Shaping a nanobody against a stress-response A/B barrel protein

The surface this nanobody covers is a helical stretch and a neighboring strand of a stress-response A/B barrel domain-containing protein from the DPANN group. All structures and outcomes here are computed rather than measured, with each swap's effect inferred from a modelled complex.

Target: MYIHIALFKWKQNVTTAQIKKTLQSIKKLKTKIKGVTSIYCGKNVHKMAKGFTHGAVIIAENKSALTSYRKHVDHIQIAETVIATTKDGLGFDFEDSQI

Starting nanobody: QVQLQESGGGLVQAGGSLRLSCTYSGQDTTIFALGWFRQAPGKERETVATIKIVGGITQYADAVKGRFTISRDNAKDTVYLEMNSLKPEDTAVYYCASREATSRLRLPWNWGQGTQVTVSS

Here is the predicted structure of the unmutated complex.
Amino acid sequence: MYIHIALFKWKQNVTTAQIKKTLQSIKKLKTKIKGVTSIYCGKNVHKMAKGFTHGAVIIAENKSALTSYRKHVDHIQIAETVIATTKDGLGFDFEDSQI
Amino acid sequence: QVQLQESGGGLVQAGGSLRLSCTYSGQDTTIFALGWFRQAPGKERETVATIKIVGGITQYADAVKGRFTISRDNAKDTVYLEMNSLKPEDTAVYYCASREATSRLRLPWNWGQGTQVTVSS
Repeated sequence: MYIHIALFKWKQNVTTAQIKKTLQSIKKLKTKIKGVTSIYCGKNVHKMAKGFTHGAVIIAENKSALTSYRKHVDHIQIAETVIATTKDGLGFDFEDSQI
Repeated sequence: QVQLQESGGGLVQAGGSLRLSCTYSGQDTTIFALGWFRQAPGKERETVATIKIVGGITQYADAVKGRFTISRDNAKDTVYLEMNSLKPEDTAVYYCASREATSRLRLPWNWGQGTQVTVSS
């Protein structure tokens, strides 16, 4: 099981509506990509957030499914929007049970 | 970033044709565009052709328009440069390149090792 975490720090002029639309678009990718089992998105409620206000978690059956997620045209379009609307971000990938 | 492997370079007479291939592997980023650059001896590296992944939009340097064609095969993770009507001034090392991004910004162009194209008169 492969897990991708994305954290977002938005530019000052980005509205709550724009953020919601972007996160909703990420969630919709679950139904478009074989082997992606879950997508969770939400607002960070932790006080020590260092300005990262939102996150997404993508759970995939294997590495190939996560690669398919990154290659999907809808994901590439979302990634272009994310780059244009964020001042910083963090991506973190790991395989569950590989310690 | 992806690992890029070029092939198909060589020696060809003026007016001839070559097809360059580039396979990309090990993708752990988002690729937005692929392309070919070249560098002749004593000159700066210059863009030859690019192709965007979304929409397939191509761009070409003026010097190669109508003679060179960039394309890609999604199933094979391969990008091509078809070079026709070659001229001696096309002599250069040709680099495959990828334009990638992390979650926070677009990265500089990532290049392969290059393949030599030599066009003789």

Numbering runs sequentially along each chain, without an antibody scheme. Each candidate is built on, and compared with, the best design so far, called the template.

Initially, the binder's CDR1 and CDR2 loops lie against the target's helical stretch, while CDR3 reaches the strand. Binder framework residue Asp77 forms a salt bridge with target Lys71.

Does the T29V variant gain or lose affinity? Prediction: neither. Binder Thr29, in CDR1, only grazes target Arg70. Valine replaces its hydroxyl with a methyl, but the candidate's pose is too uncertain to interpret. The template stays.

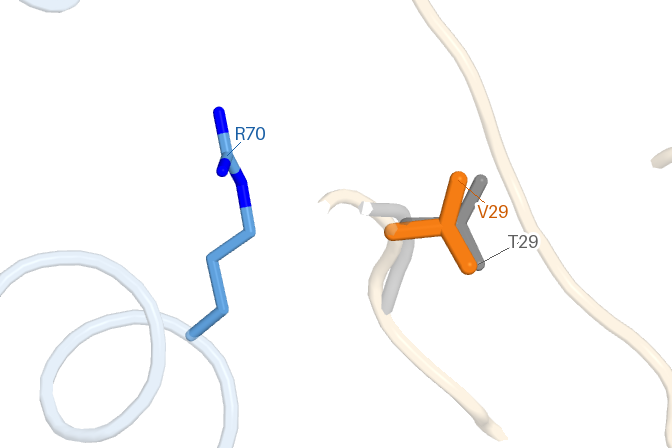
T29V beside target Arg70, with the old side chain gray, the new one orange and target residues blue. Here and below, any dashes link polar atoms that lie close in one sampled model; the text goes by what most predictions agree on, which may be fewer bonds.

Say we engineer T30Q+F32H into CDR1: gain, loss or no real change? Prediction: loss. Binder Thr30 rests on target His75 and Ile76, and binder Phe32 covers target Ile76, Ala79, Glu80 and Ile83. Glutamine and histidine may be too polar for this largely hydrophobic patch, but no reliable pose emerges and neither swap can be singled out.

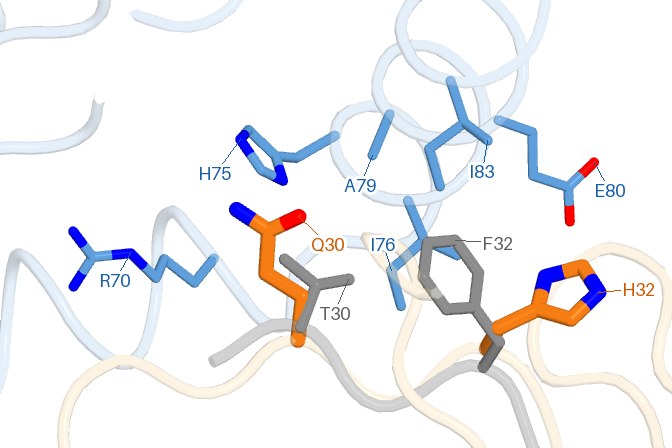
T30Q+F32H with target Arg70, His75, Ile76, Ala79, Glu80 and Ile83.

Does V54I+S103G compromise binding? Prediction: no, binding is intact. In CDR2, the longer isoleucine keeps valine's contacts with target Ile76 and Gln77 and adds Val73. In CDR3, glycine gives up serine's hydrogen bonds to the backbone of target Leu90 and Gly91, while binder Arg104 gains hydrogen bonds to target Thr86. These changes may cancel, and neither swap is kept.

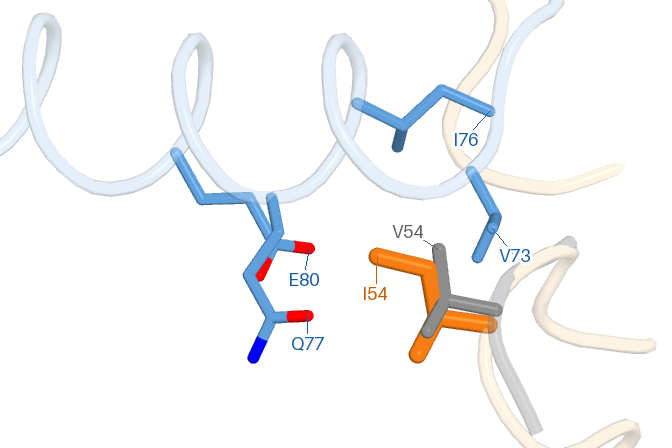
V54I with target Val73, Ile76, Gln77 and Glu80.

Is F32V+A33K worse at binding than the template? Prediction: yes, it is worse. Valine shrinks the CDR1 side chain lying on the target helix, and lysine puts a long, charged group where binder Ala33 has no lasting contact. With no dependable pose, either could be responsible.

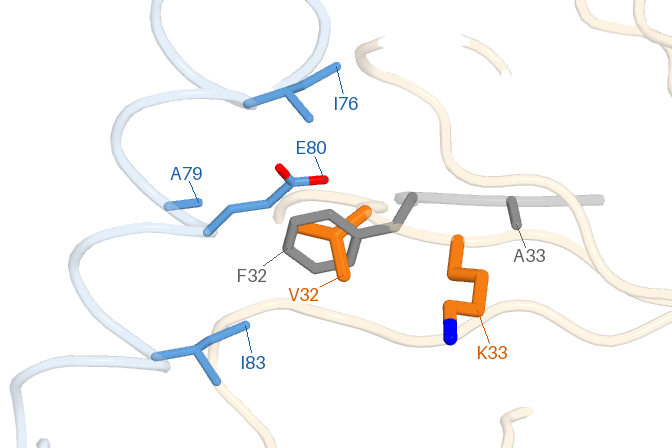
F32V+A33K with target Ile76, Ala79, Glu80 and Ile83.

Does F32Y gain or lose affinity? Prediction: it loses affinity. Tyrosine adds only a hydroxyl to the binder's ring, yet the complex no longer settles into a clear arrangement. The patch around target Ala79 and Ile83 may have little room for that polar tip.

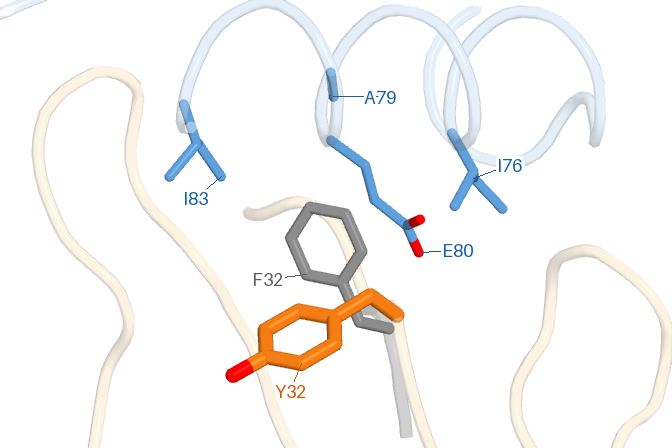
F32Y with target Ile76, Ala79, Glu80 and Ile83.

What would D28Y+T30A bring: gain, loss or no real change? Prediction: loss. In CDR1, a bulky ring replaces the negative charge of Asp28 near target Arg70, and alanine trims the threonine resting on target His75 and Ile76. Either could cost something, and the uncertain pose cannot separate them.

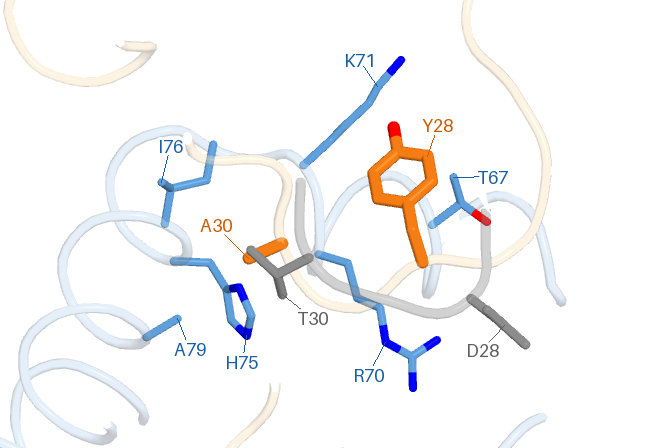
D28Y+T30A with target Thr67, Arg70, Lys71, His75, Ile76 and Ala79.

Does T29V+F32V compromise binding? Prediction: yes, binding is compromised. The model cannot place this candidate reliably. Since T29V alone is neutral, suspicion falls on removing the binder's Phe32 ring, which this template may need to cover the target helix.

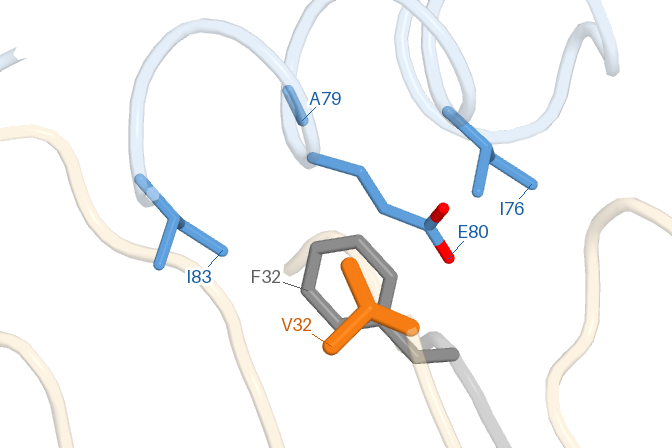
F32V with target Ile76, Ala79, Glu80 and Ile83.

Is S103P+L105F a worse binder than the template? Prediction: no, it is better. In CDR3, proline packs against target Leu90 and Gly91, where serine made hydrogen bonds. Phe105, like the leucine before it, has no persistent target contact, and binder Arg104 stops touching target Asp88. Proline may stiffen the loop helpfully, but the credit belongs to the pair, and both enter the template.

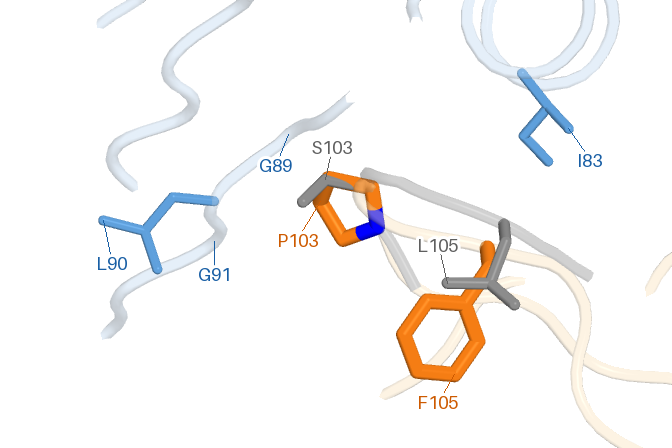
S103P+L105F with target Ile83, Gly89, Leu90 and Gly91.

Does K52R gain or lose affinity? Prediction: neither. Binder Lys52, in CDR2, has no regular partner on the target, whereas arginine reaches target Glu80 and forms a salt bridge. The cost of taking both charges out of water may offset their attraction. The template is unchanged.

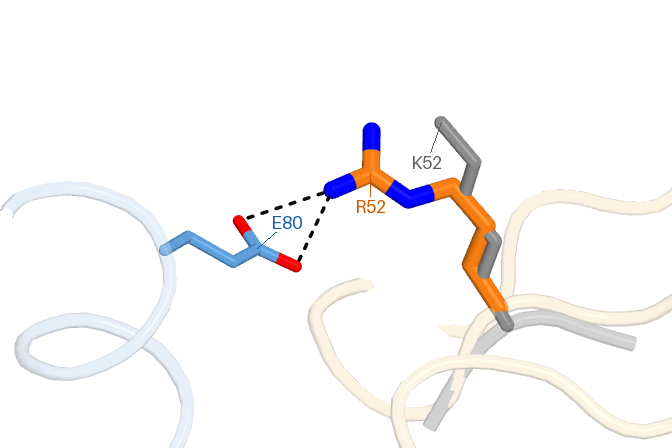
K52R with target Glu80.

Say we introduce T102E: gain, loss or no real change? Prediction: no real change. Binder Thr102, in CDR3, just brushes target Ile83, and glutamate makes no sustained contact. The position seems peripheral enough to tolerate a charge, and the swap is set aside.

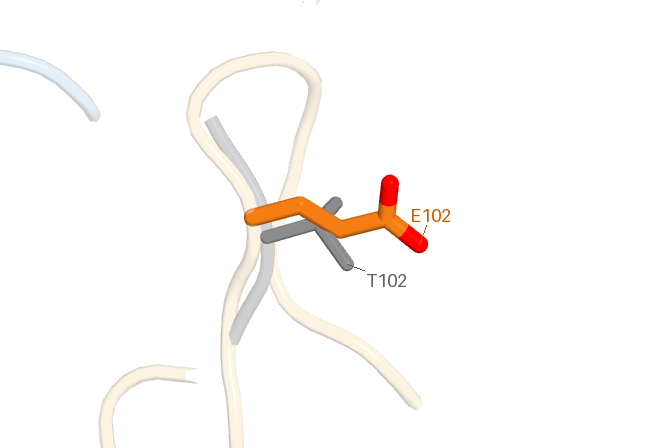
T102E, with no target residue close enough to be drawn.

Does F32M+I53V compromise binding? Prediction: yes, it does. Binder Phe32 and CDR2 residue Ile53 both press on target Ile76. Flexible methionine and shorter valine remain hydrophobic but may fit less snugly together. The pose is unresolved, so their shares of the loss are unknown.

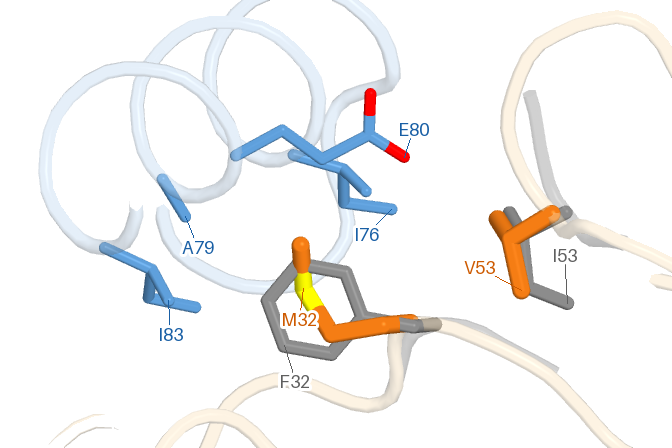
F32M+I53V with target Ile76, Ala79, Glu80 and Ile83.

Is T29V, now on the template carrying S103P+L105F, worse at binding? Prediction: no, it is better. Valine skims target Arg70 just as threonine does, and binder Pro103 loses its contact with target Leu90. These contacts do not explain the gain, but the same swap evidently behaves differently in a new background. T29V joins the template.

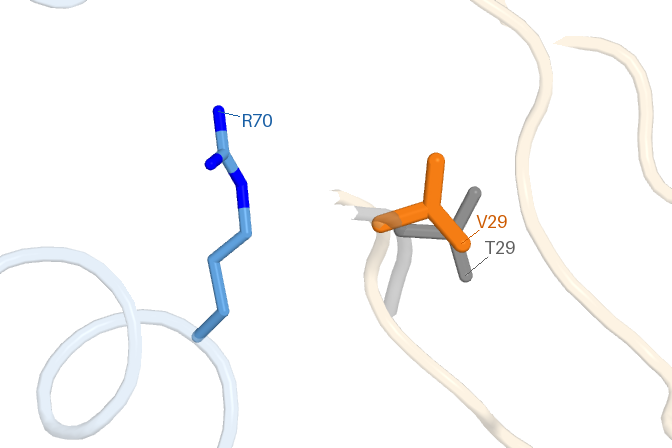
T29V beside target Arg70.

Does A33K+K52R gain or lose affinity? Prediction: it loses a great deal. In this template, binder Ala33 makes no stable target contact and Lys52 lightly touches target Glu80. The candidate has no trustworthy pose. Both candidates with Lys33 fare badly, perhaps because it crowds the binder's own loops, though it never appears alone.

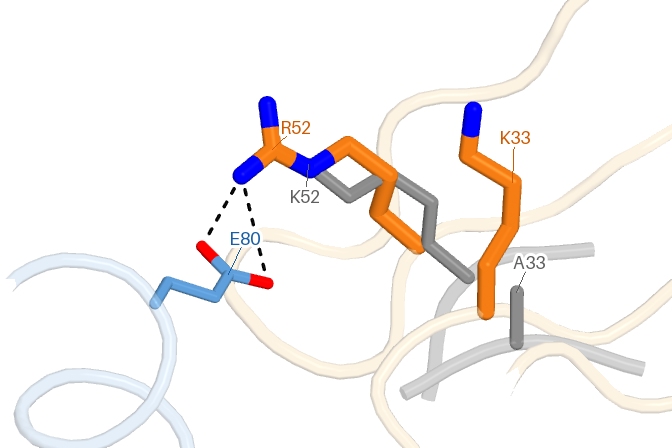
A33K+K52R with target Glu80.

Suppose we make F32V+K52R: gain, loss or no real change? Prediction: loss. Binder Val32 keeps target Ile76, Glu80 and Ile83 but no longer reaches Ala79. Binder Arg52 bridges to target Glu80, and binder Ala101 gains contact with target Ile83. The interface looks plausible, and the contacts do not show which swap hurts.

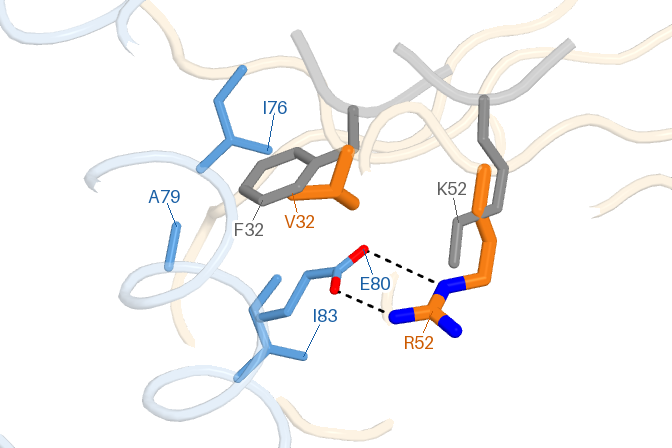
F32V+K52R with target Ile76, Ala79, Glu80 and Ile83.

Does K52R alone compromise binding on this template? Prediction: yes, binding is compromised. Arginine turns lysine's glancing contact with target Glu80 into a salt bridge, so the contacts leave the loss unexplained. The preceding candidate's loss therefore need not come from Val32. The template keeps lysine.

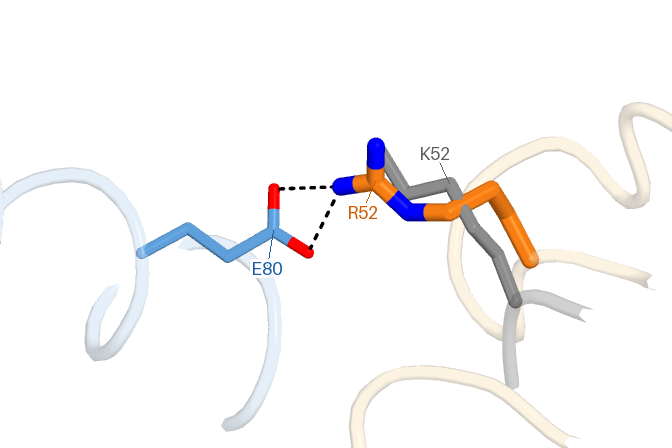
K52R with target Glu80.

Is K52R+P108K worse at binding than the template? Prediction: no, it is far better. Binder Arg52 again pairs with target Glu80, while neither proline nor lysine at CDR3 position 108 steadily touches the target. Nearby, however, binder Phe105 now packs against target Ala6, and binder Arg106 hydrogen-bonds to the backbone of target Ile83 and Thr86. Because K52R alone loses ground, P108K makes the difference in this background, perhaps by freeing CDR3 from proline's restricted backbone. Both swaps are carried forward.

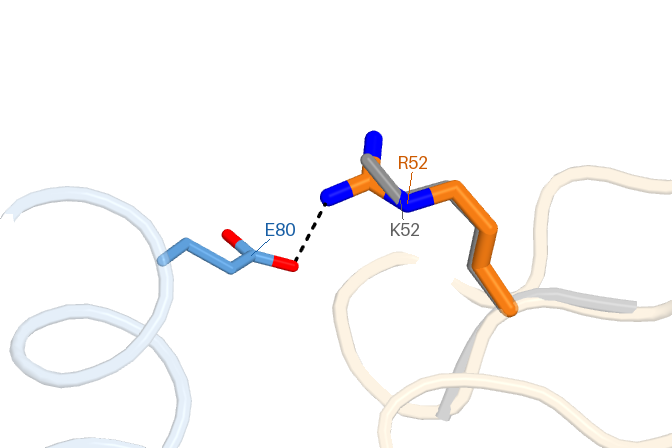
K52R with target Glu80.

Does F32V gain or lose affinity on the updated template? Prediction: it gains affinity. Binder Val32 retains target Ile76 and Glu80 and gives up Ala79 and Ile83. In this candidate, binder Leu107 covers target Ile83, so a rearranged CDR3 may make the large ring unnecessary. The swap is kept.

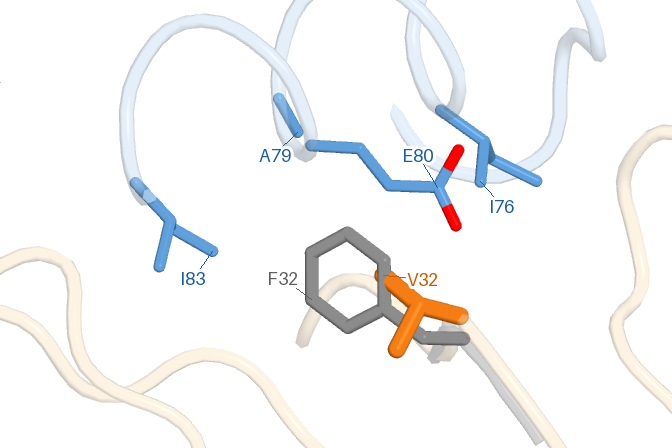
F32V with target Ile76, Ala79, Glu80 and Ile83.

The best design overall carries T29V+F32V+K52R+S103P+L105F+P108K. It is predicted to bind far better than the starting nanobody, and its interface is modelled with confidence.

Final nanobody: QVQLQESGGGLVQAGGSLRLSCTYSGQDVTIVALGWFRQAPGKERETVATIRIVGGITQYADAVKGRFTISRDNAKDTVYLEMNSLKPEDTAVYYCASREATPRFRLKWNWGQGTQVTVSS

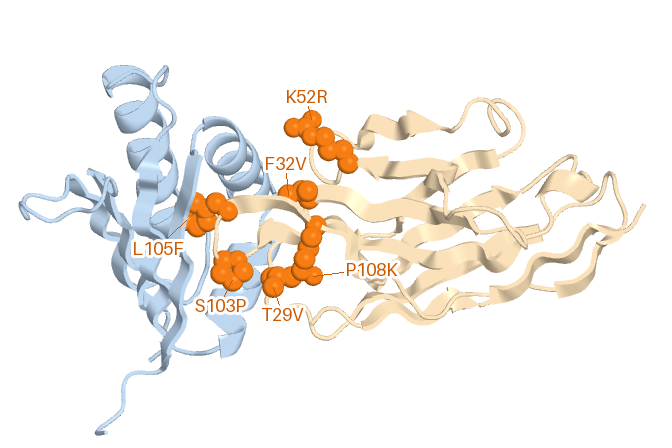
The final complex, with the target pale blue, the binder pale orange and the side chains that differ from the start as orange spheres.

The predictions favor compact, mostly hydrophobic side chains along the target helix, with binder Thr30, Val32, Ile53 and Val54 gathered around target Ile76. Charged partners flank them: binder Asp77 for target Lys71, and binder Arg52 for target Glu80, although Arg52 appears in an improved design only alongside Lys108.

In CDR3, they favor hydrophobic packing combined with backbone bonding. Binder Phe105 nestles among target Ala6, Phe8, Val82, Gly89 and Leu90, and binder Leu107 covers target Ile83. Binder Pro103 and Arg106 hydrogen-bond to the target backbone, at Gly91 and at Thr86 and Lys87 respectively, while binder Arg104 pairs with target Asp88.

They disfavor tyrosine at binder position 32 and, less certainly because those swaps come in pairs, lysine at 33 and replacements for Thr30. Valine at 32 is favored only once Lys108 has replaced proline, so avoid judging a swap apart from its background, or by a new salt bridge alone.